# A nanobody against a Lactococcus helix-turn-helix regulator

A glutamate sits in a loop of this target, just beyond a helix bearing a methionine and a phenylalanine, placing a negative charge beside hydrophobic side chains. The protein is a helix-turn-helix transcriptional regulator from Lactococcus, possibly a single domain of it, and the binder was a nanobody. Every structure and binding effect described here was computed, not measured.

Target sequence: MESFSERLIYLRNSHNLTPKEVREAMELSPATYSRYEKGLRVPNNEMILNFAMFYEVSPMYMLGFSHLQNGEDFLLDVLEEIESEDTPEGLKAKYALKEYRKKFAE

Starting nanobody: QVQLVESGGGLVQVGGSLRLSCVVSGSITRLFHVGWYRQAPGKRREMVADITSLGTINYAGSVKGRFTISRDNAKKTSYLQMNNVKPEDTGVYYCRLGKYPDYWGQGTQVTVSS

Here is the predicted structure of the unmutated complex.
Amino acid sequence: MESFSERLIYLRNSHNLTPKEVREAMELSPATYSRYEKGLRVPNNEMILNFAMFYEVSPMYMLGFSHLQNGEDFLLDVLEEIESEDTPEGLKAKYALKEYRKKFAE
Amino acid sequence: QVQLVESGGGLVQVGGSLRLSCVVSGSITRLFHVGWYRQAPGKRREMVADITSLGTINYAGSVKGRFTISRDNAKKTSYLQMNNVKPEDTGVYYCRLGKYPDYWGQGTQVTVSS
């Protein structure tokens, strides 16, 4: 799974933005933003939500729990990963996916 | 964690004007992508206008030239200025913040009297 800093750089480049444009939109100092991109600092949950809202991607994508940027695909991906585990959580995920697929065949 | 409250709806005469507001509270520092949608009785909810994270503004063809969307990040508020309203503008107006995830307000009723 790509690191948070790698995902941040990927999103900025794919939107053709400079570091300055991003840090100004996020109201961050140059030093703070640079540390995020270099992997020297991990943002708190509020900041992660704000990056996700800025780039219009799922917060779970920003956190590295999904390779999918949109929310529904992300949730299904997480459930499918968990269902492979031989745990109580895995059994709950299997049931949830079964009910979802039965009701929403898309 | 994030809440949206619309206000400013009500009764307005054809050709009149109305200003809707959407106030956002919670752990969002700015209104990045914000939009206004409406739903008339018996119809699907439709986009009226939005402002993307990078500042691009889009309007539905039916309101272009009559409605103006704006946002004020200092107040965490979006506005929809409705001018020269028509009967087909009647409906419940909702603000939407974001896409994935998205957040919706509860809506405000706009009724255009003929």

Numbering runs sequentially along each chain, not by an antibody scheme. Each step made replacements in the parent sequence, meaning the best nanobody so far.

## Step 1: L54G and Y103F

L54G removed a CDR2 side chain and Y103F a CDR3 hydroxyl. Neither old residue had known partners, since the starting nanobody could not be placed reliably. The pair was predicted to leave binding about the same and was dropped. Binder G54 only grazed target E56, while F103 lay against target L49 and M53, a chemically reasonable match that brought no evident net gain.

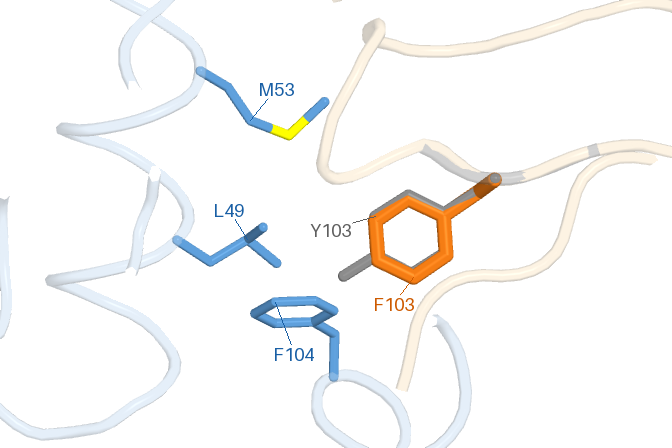
Y103F near target L49, M53 and F104, with the old binder overlaid on the new pose (old side chain gray, new orange, target residues blue). Dashes in these pictures mark polar contacts in a single prediction; the text counts only contacts that most of the models share.

## Step 2: T29P and P101D

T29P added a proline to CDR1 and P101D removed one from CDR3, again with no dependable earlier contacts. Carrying both, the binder was predicted to attach more firmly, and it became the parent sequence. P29 nestled among target M26, N50, M53 and F54, while D101 brushed target M53 and P59. A rigid, nonpolar ring plausibly suited that largely hydrophobic patch, though either replacement could have contributed.

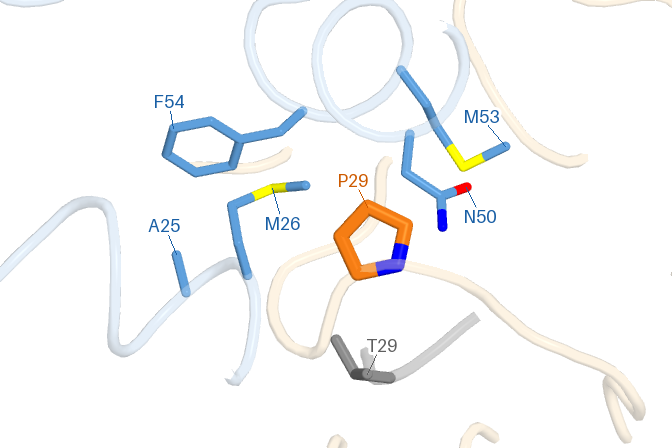
T29P among target A25, M26, N50, M53 and F54, with the old binder overlaid on the new pose.

## Step 3: H33R

H33R replaced a CDR1 histidine that touched and hydrogen-bonded to target E56. The variant showed weaker predicted binding than the parent sequence and was set aside. R33 formed a salt bridge with E56, but binder P29 left target M53 and F54 for E27, F32 moved against target M26 and M53, and S27 lost its hydrogen bond to target N50. The disturbance of CDR1 apparently outweighed the charge pair.

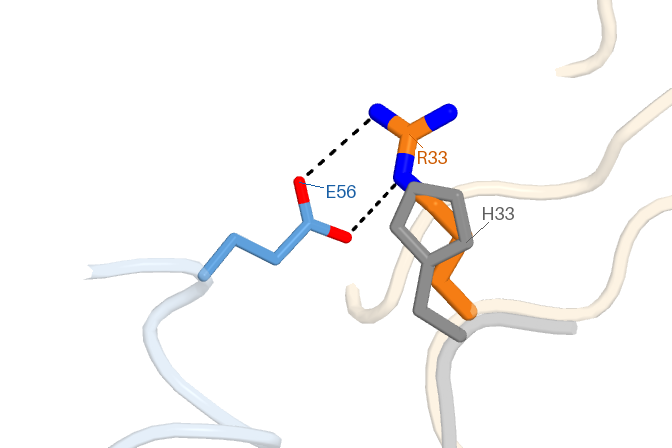
H33R beside target E56.

## Step 4: S27T and K99N

S27T added a methyl group to the CDR1 serine bonded to target N50, and K99N shortened and neutralized the CDR3 lysine resting on target E56. Following these replacements, the binder was expected to bind far less tightly, and neither was kept. No reliable complex emerged. Crowding near N50 or lost attraction to E56 could have been responsible.

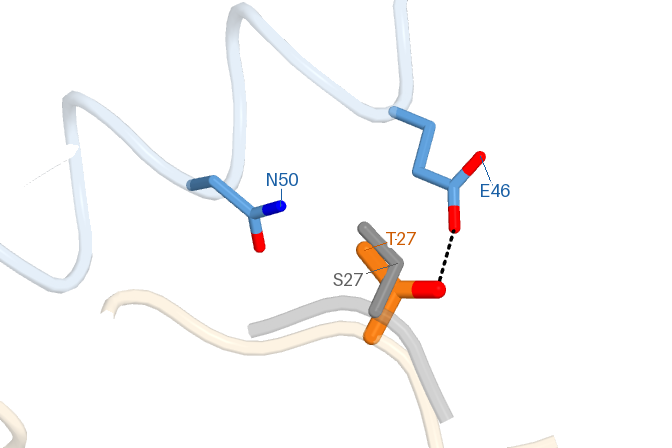
S27T near target E46 and N50.

## Step 5: S27G and K99E

S27G removed the hydroxyl bonded to target N50, while K99E reversed the charge next to target E56. This combination greatly worsened predicted binding and was discarded. Again the binder could not be placed with confidence. A missing hydrogen bond and repulsion between glutamates were both plausible causes, but could not be separated.

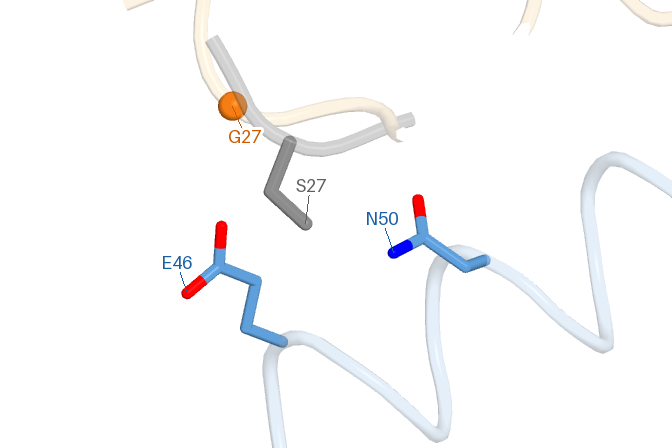
S27G near target E46 and N50.

## Step 6: T52E

T52E put an acid in CDR2, where threonine had made only glancing contact with target E56. With it, the binder was predicted to hold the target more firmly, and the parent sequence now carried T29P, P101D and T52E. Binder E52 lay close to E56, where like charges would ordinarily repel. The contacts did not explain the gain.

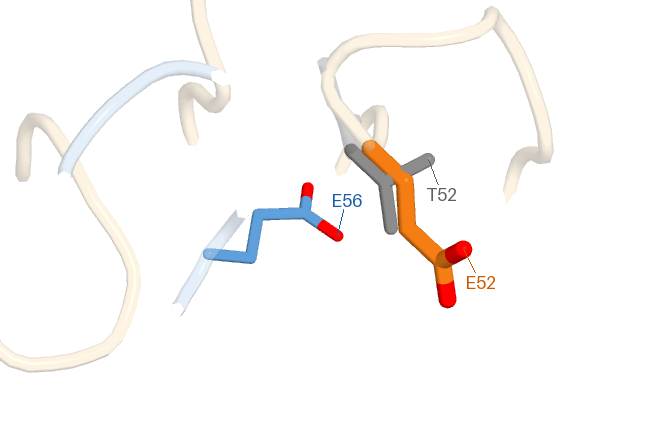
T52E beside target E56.

## Step 7: R30N

R30N shortened a CDR1 arginine that lay against target A25 and E27 and shared a backbone hydrogen bond with A25. The variant showed much weaker computed binding and was dropped. N30 preserved those contacts, but binder Y100 lost its hydrogen bond to target N70, and D101 left target M53. Arginine's charge may have complemented the acidic stretch around target E24 and E27, even without a salt bridge.

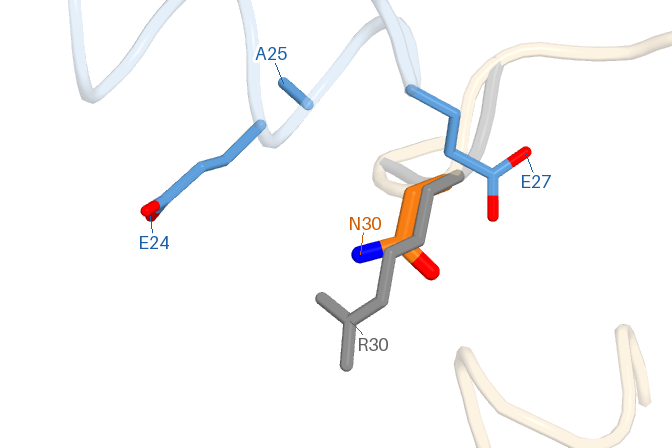
R30N near target E24, A25 and E27.

## Step 8: P29N and Y100W

P29N put a polar amide in place of the proline lodged among target M26, N50, M53 and F54. Y100W enlarged a CDR3 tyrosine that lay along target E56, V57, S58, N70 and G71 and hydrogen-bonded to N70. Afterwards, predicted binding was far weaker, so the parent sequence stood. The model found no trustworthy arrangement, perhaps because asparagine suited the hydrophobic patch poorly, tryptophan was too bulky, or both.

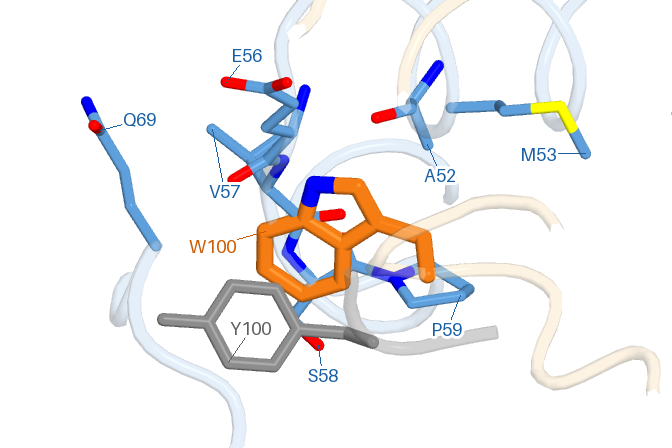
Y100W near target M53, E56, V57, S58, P59 and Q69, with the variant overlaid on the earlier pose.

## Step 9: F32Y and S53G

F32Y added a hydroxyl to a CDR1 ring that scarcely reached target M53. S53G removed a CDR2 side chain that touched target F54 and E56 and hydrogen-bonded to E56 and the backbone of M53 and F54. Together they sharply worsened predicted binding and were not retained.

Y32 remained peripheral, and G53 kept only a backbone hydrogen bond to E56. Binder Y100 reached target P59, but P29, L97 and K99 lost contact with target F54, M53 and E56, respectively. The missing serine hydroxyl was the likelier cause, although it was not tested alone here.

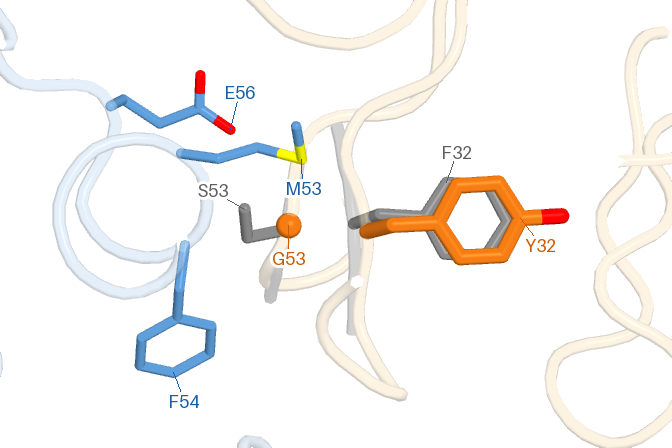
S53G and F32Y near target M53, F54 and E56.

## Step 10: D101M

D101M exchanged the CDR3 aspartate resting on target M53 for a longer, nonpolar side chain. Carrying it, the binder was expected to attach about as firmly as before, and aspartate stayed. M101 spread across target L49, M53 and P59, but binder S53 lost a hydrogen bond to target E56, and Y100 lost its bond to target N70 and its contact with G71. The gains and losses seemingly cancelled.

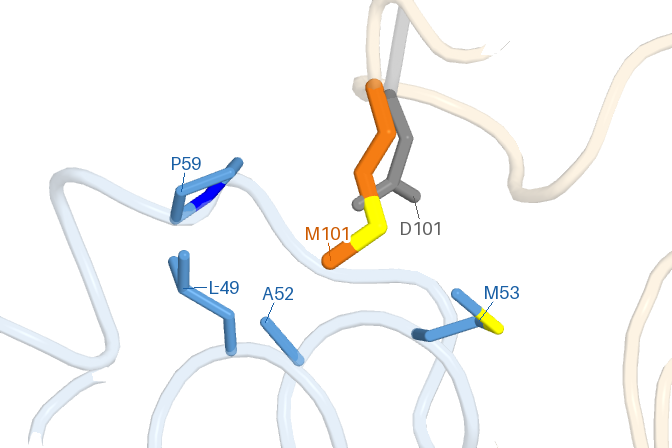
D101M near target L49, A52, M53 and P59.

## Step 11: I28S and Y100F

I28S shrank a CDR1 isoleucine touching target M53, and Y100F removed the hydroxyl bonded to target N70. This variant showed far weaker predicted binding than the parent sequence and was dropped.

S28 had no lasting partner, while F100 kept most of the tyrosine's neighbors without the hydrogen bond. Binder S27 lost its bond to target N50, P29 left target M26 and F54, and F32 moved onto target M26, M53 and F54. Isoleucine may have held CDR1 in position, though the lost hydroxyl could also have mattered.

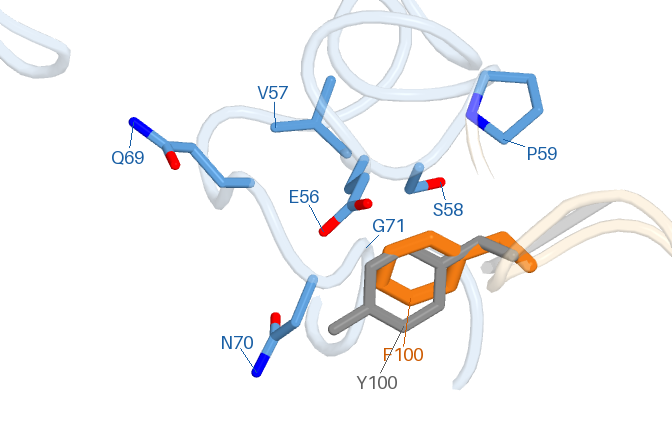
Y100F along target E56, V57, S58, P59, Q69, N70 and G71.

## Step 12: K99Y

K99Y substituted an aromatic ring for the lysine lying against target E56. Following this replacement, the binder was predicted to bind much less tightly, and lysine was retained. Y99 found no steady partner, and binder S53 lost both packing and a hydrogen bond with E56. Along with steps 4 and 5, this suggested that a flexible, positive side chain suited this position.

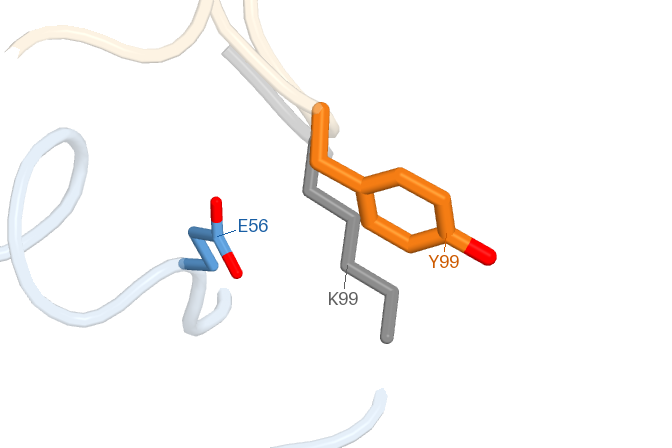
K99Y beside target E56.

## Step 13: L54E

L54E introduced a charge at the CDR2 leucine that leaned on target F54. It severely worsened modelled binding and was discarded. No dependable complex remained to inspect. A carboxylate would be a poor partner for that aromatic ring and might also have repelled target E56.

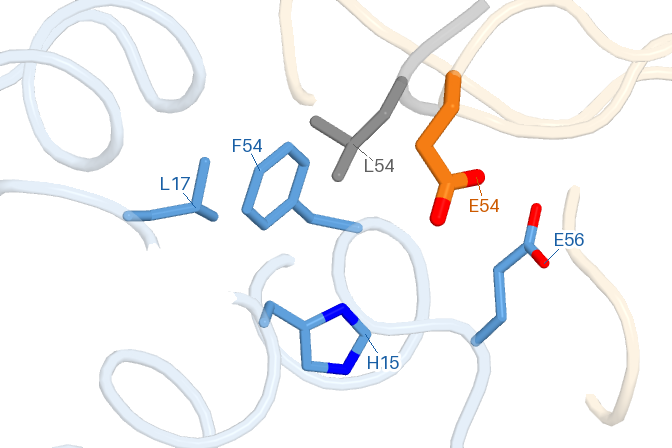
L54E near target H15, L17, F54 and E56.

## Step 14: L31R

L31R replaced the CDR1 leucine packed against target A25 and F54. Carrying arginine here, the binder was expected to attach far less firmly, so leucine stayed. Its position on the target became uncertain. As in step 13, the likely difficulty was a charged group against a nonpolar surface.

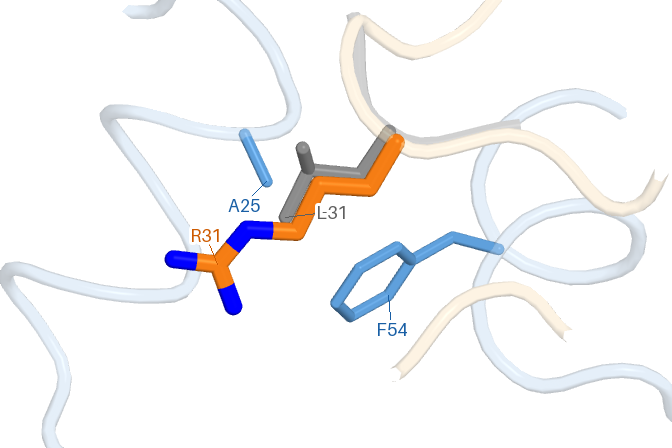
L31R near target A25 and F54.

## Step 15: S53N

S53N enlarged the serine that hydrogen-bonded to target E56 and the backbone of M53 and F54. The variant showed much weaker predicted binding and was not kept. N53 still touched F54 and bonded to its backbone, but lost the links to M53 and E56, and binder E52 no longer lay near E56. With step 9, this suggested that serine's small hydroxyl fitted a geometry that neither glycine nor an amide could reproduce.

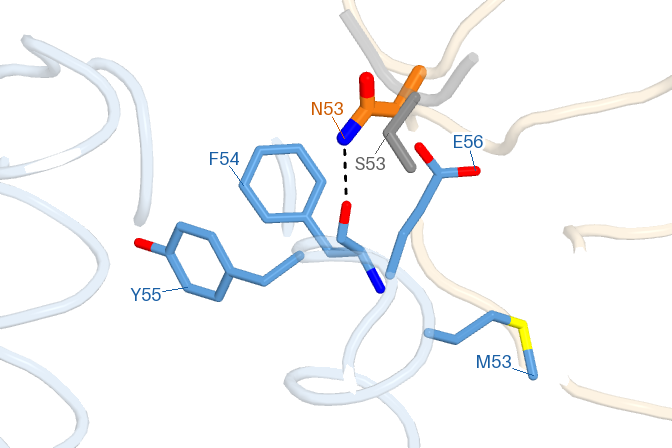
S53N near target M53, F54, Y55 and E56.

## Step 16: H33R

H33R again replaced the histidine bonded to target E56, now in a binder containing E52. Following it, the binder was predicted to bind more tightly, and it became the parent sequence. R33 formed the salt bridge with E56, this time without disturbing other contacts. Only T52E distinguished this background from that of step 3, so binder E52 may have helped position the arginine or balance its charge.

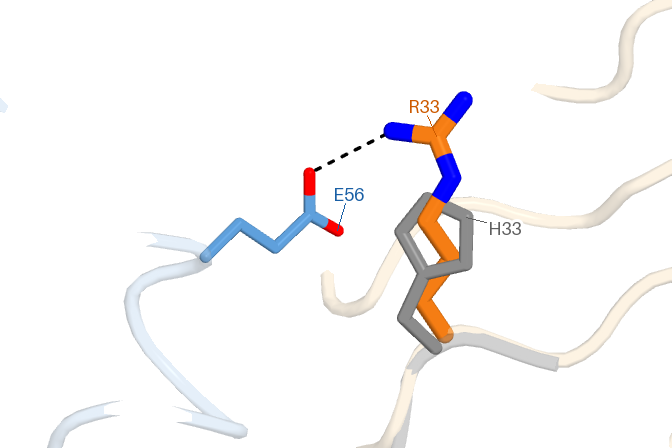
H33R beside target E56.

## Step 17: P29S

P29S exchanged the proline seated among target M26, N50, M53 and F54 for a small, polar residue. It greatly worsened predicted binding and was dropped. S29 merely skimmed target E27, and binder F32 moved onto target M26, M53 and F54. Binder S27 lost target E46 and N50, and R30 lost its backbone bond to target A25. Proline had probably both filled the patch and shaped the loop.

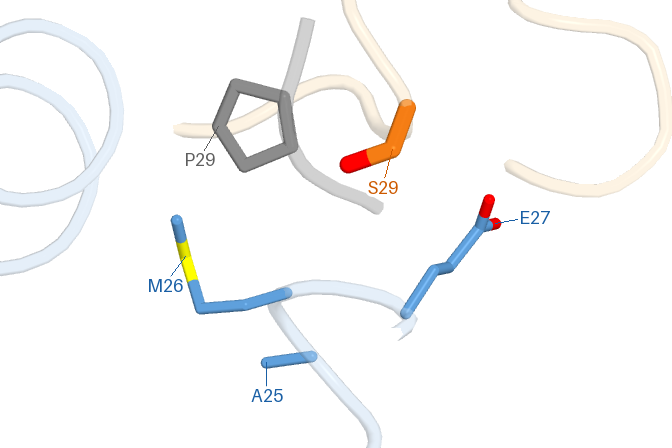
P29S near target A25, M26 and E27, with the old binder overlaid on the new pose.

## What the predictions favor

The best design came from step 16 and carried T29P, H33R, T52E and P101D. Its predicted binding was far better than the starting nanobody's, and its interface was modelled with confidence.

Final nanobody: QVQLVESGGGLVQVGGSLRLSCVVSGSIPRLFRVGWYRQAPGKRREMVADIESLGTINYAGSVKGRFTISRDNAKKTSYLQMNNVKPEDTGVYYCRLGKYDDYWGQGTQVTVSS

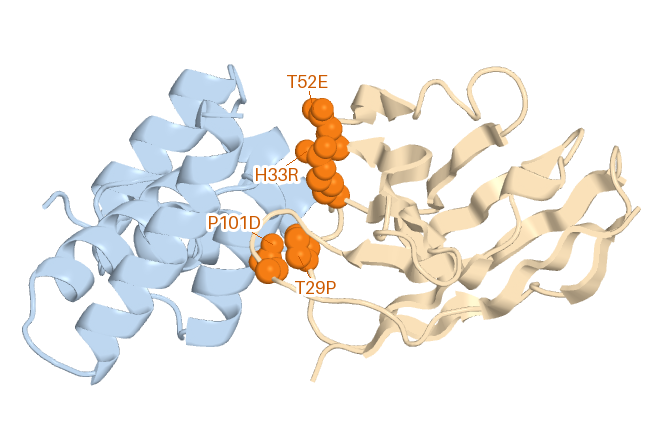
The final complex, with the target pale blue, the binder pale orange and side chains that differ from the start as orange spheres.

The predictions favored nonpolar cover for the target's A25, M26, M53 and F54 patch, with proline at binder position 29 and leucines at 31 and 54. Binder I28, L97, D101 and Y103 also touched target M53, and methionine did about as well as aspartate at 101.

Around target E56, they favored a small hydroxyl at binder position 53 and positive side chains at 99 and 33, though arginine at 33 helped only alongside glutamate at 52. At the edges, they favored binder R30 near target E27. Binder S27, bonded to target N50, and Y100, along the target's loops, also appeared worth keeping, but were only ever replaced in pairs with other residues.

The changes to avoid, by these predictions, were charges against target F54, polar substitutes for binder P29, resizing binder S53, and giving up the positive charge at binder 30 or 99. A new salt bridge or extra packing offered no predicted gain when it displaced existing contacts.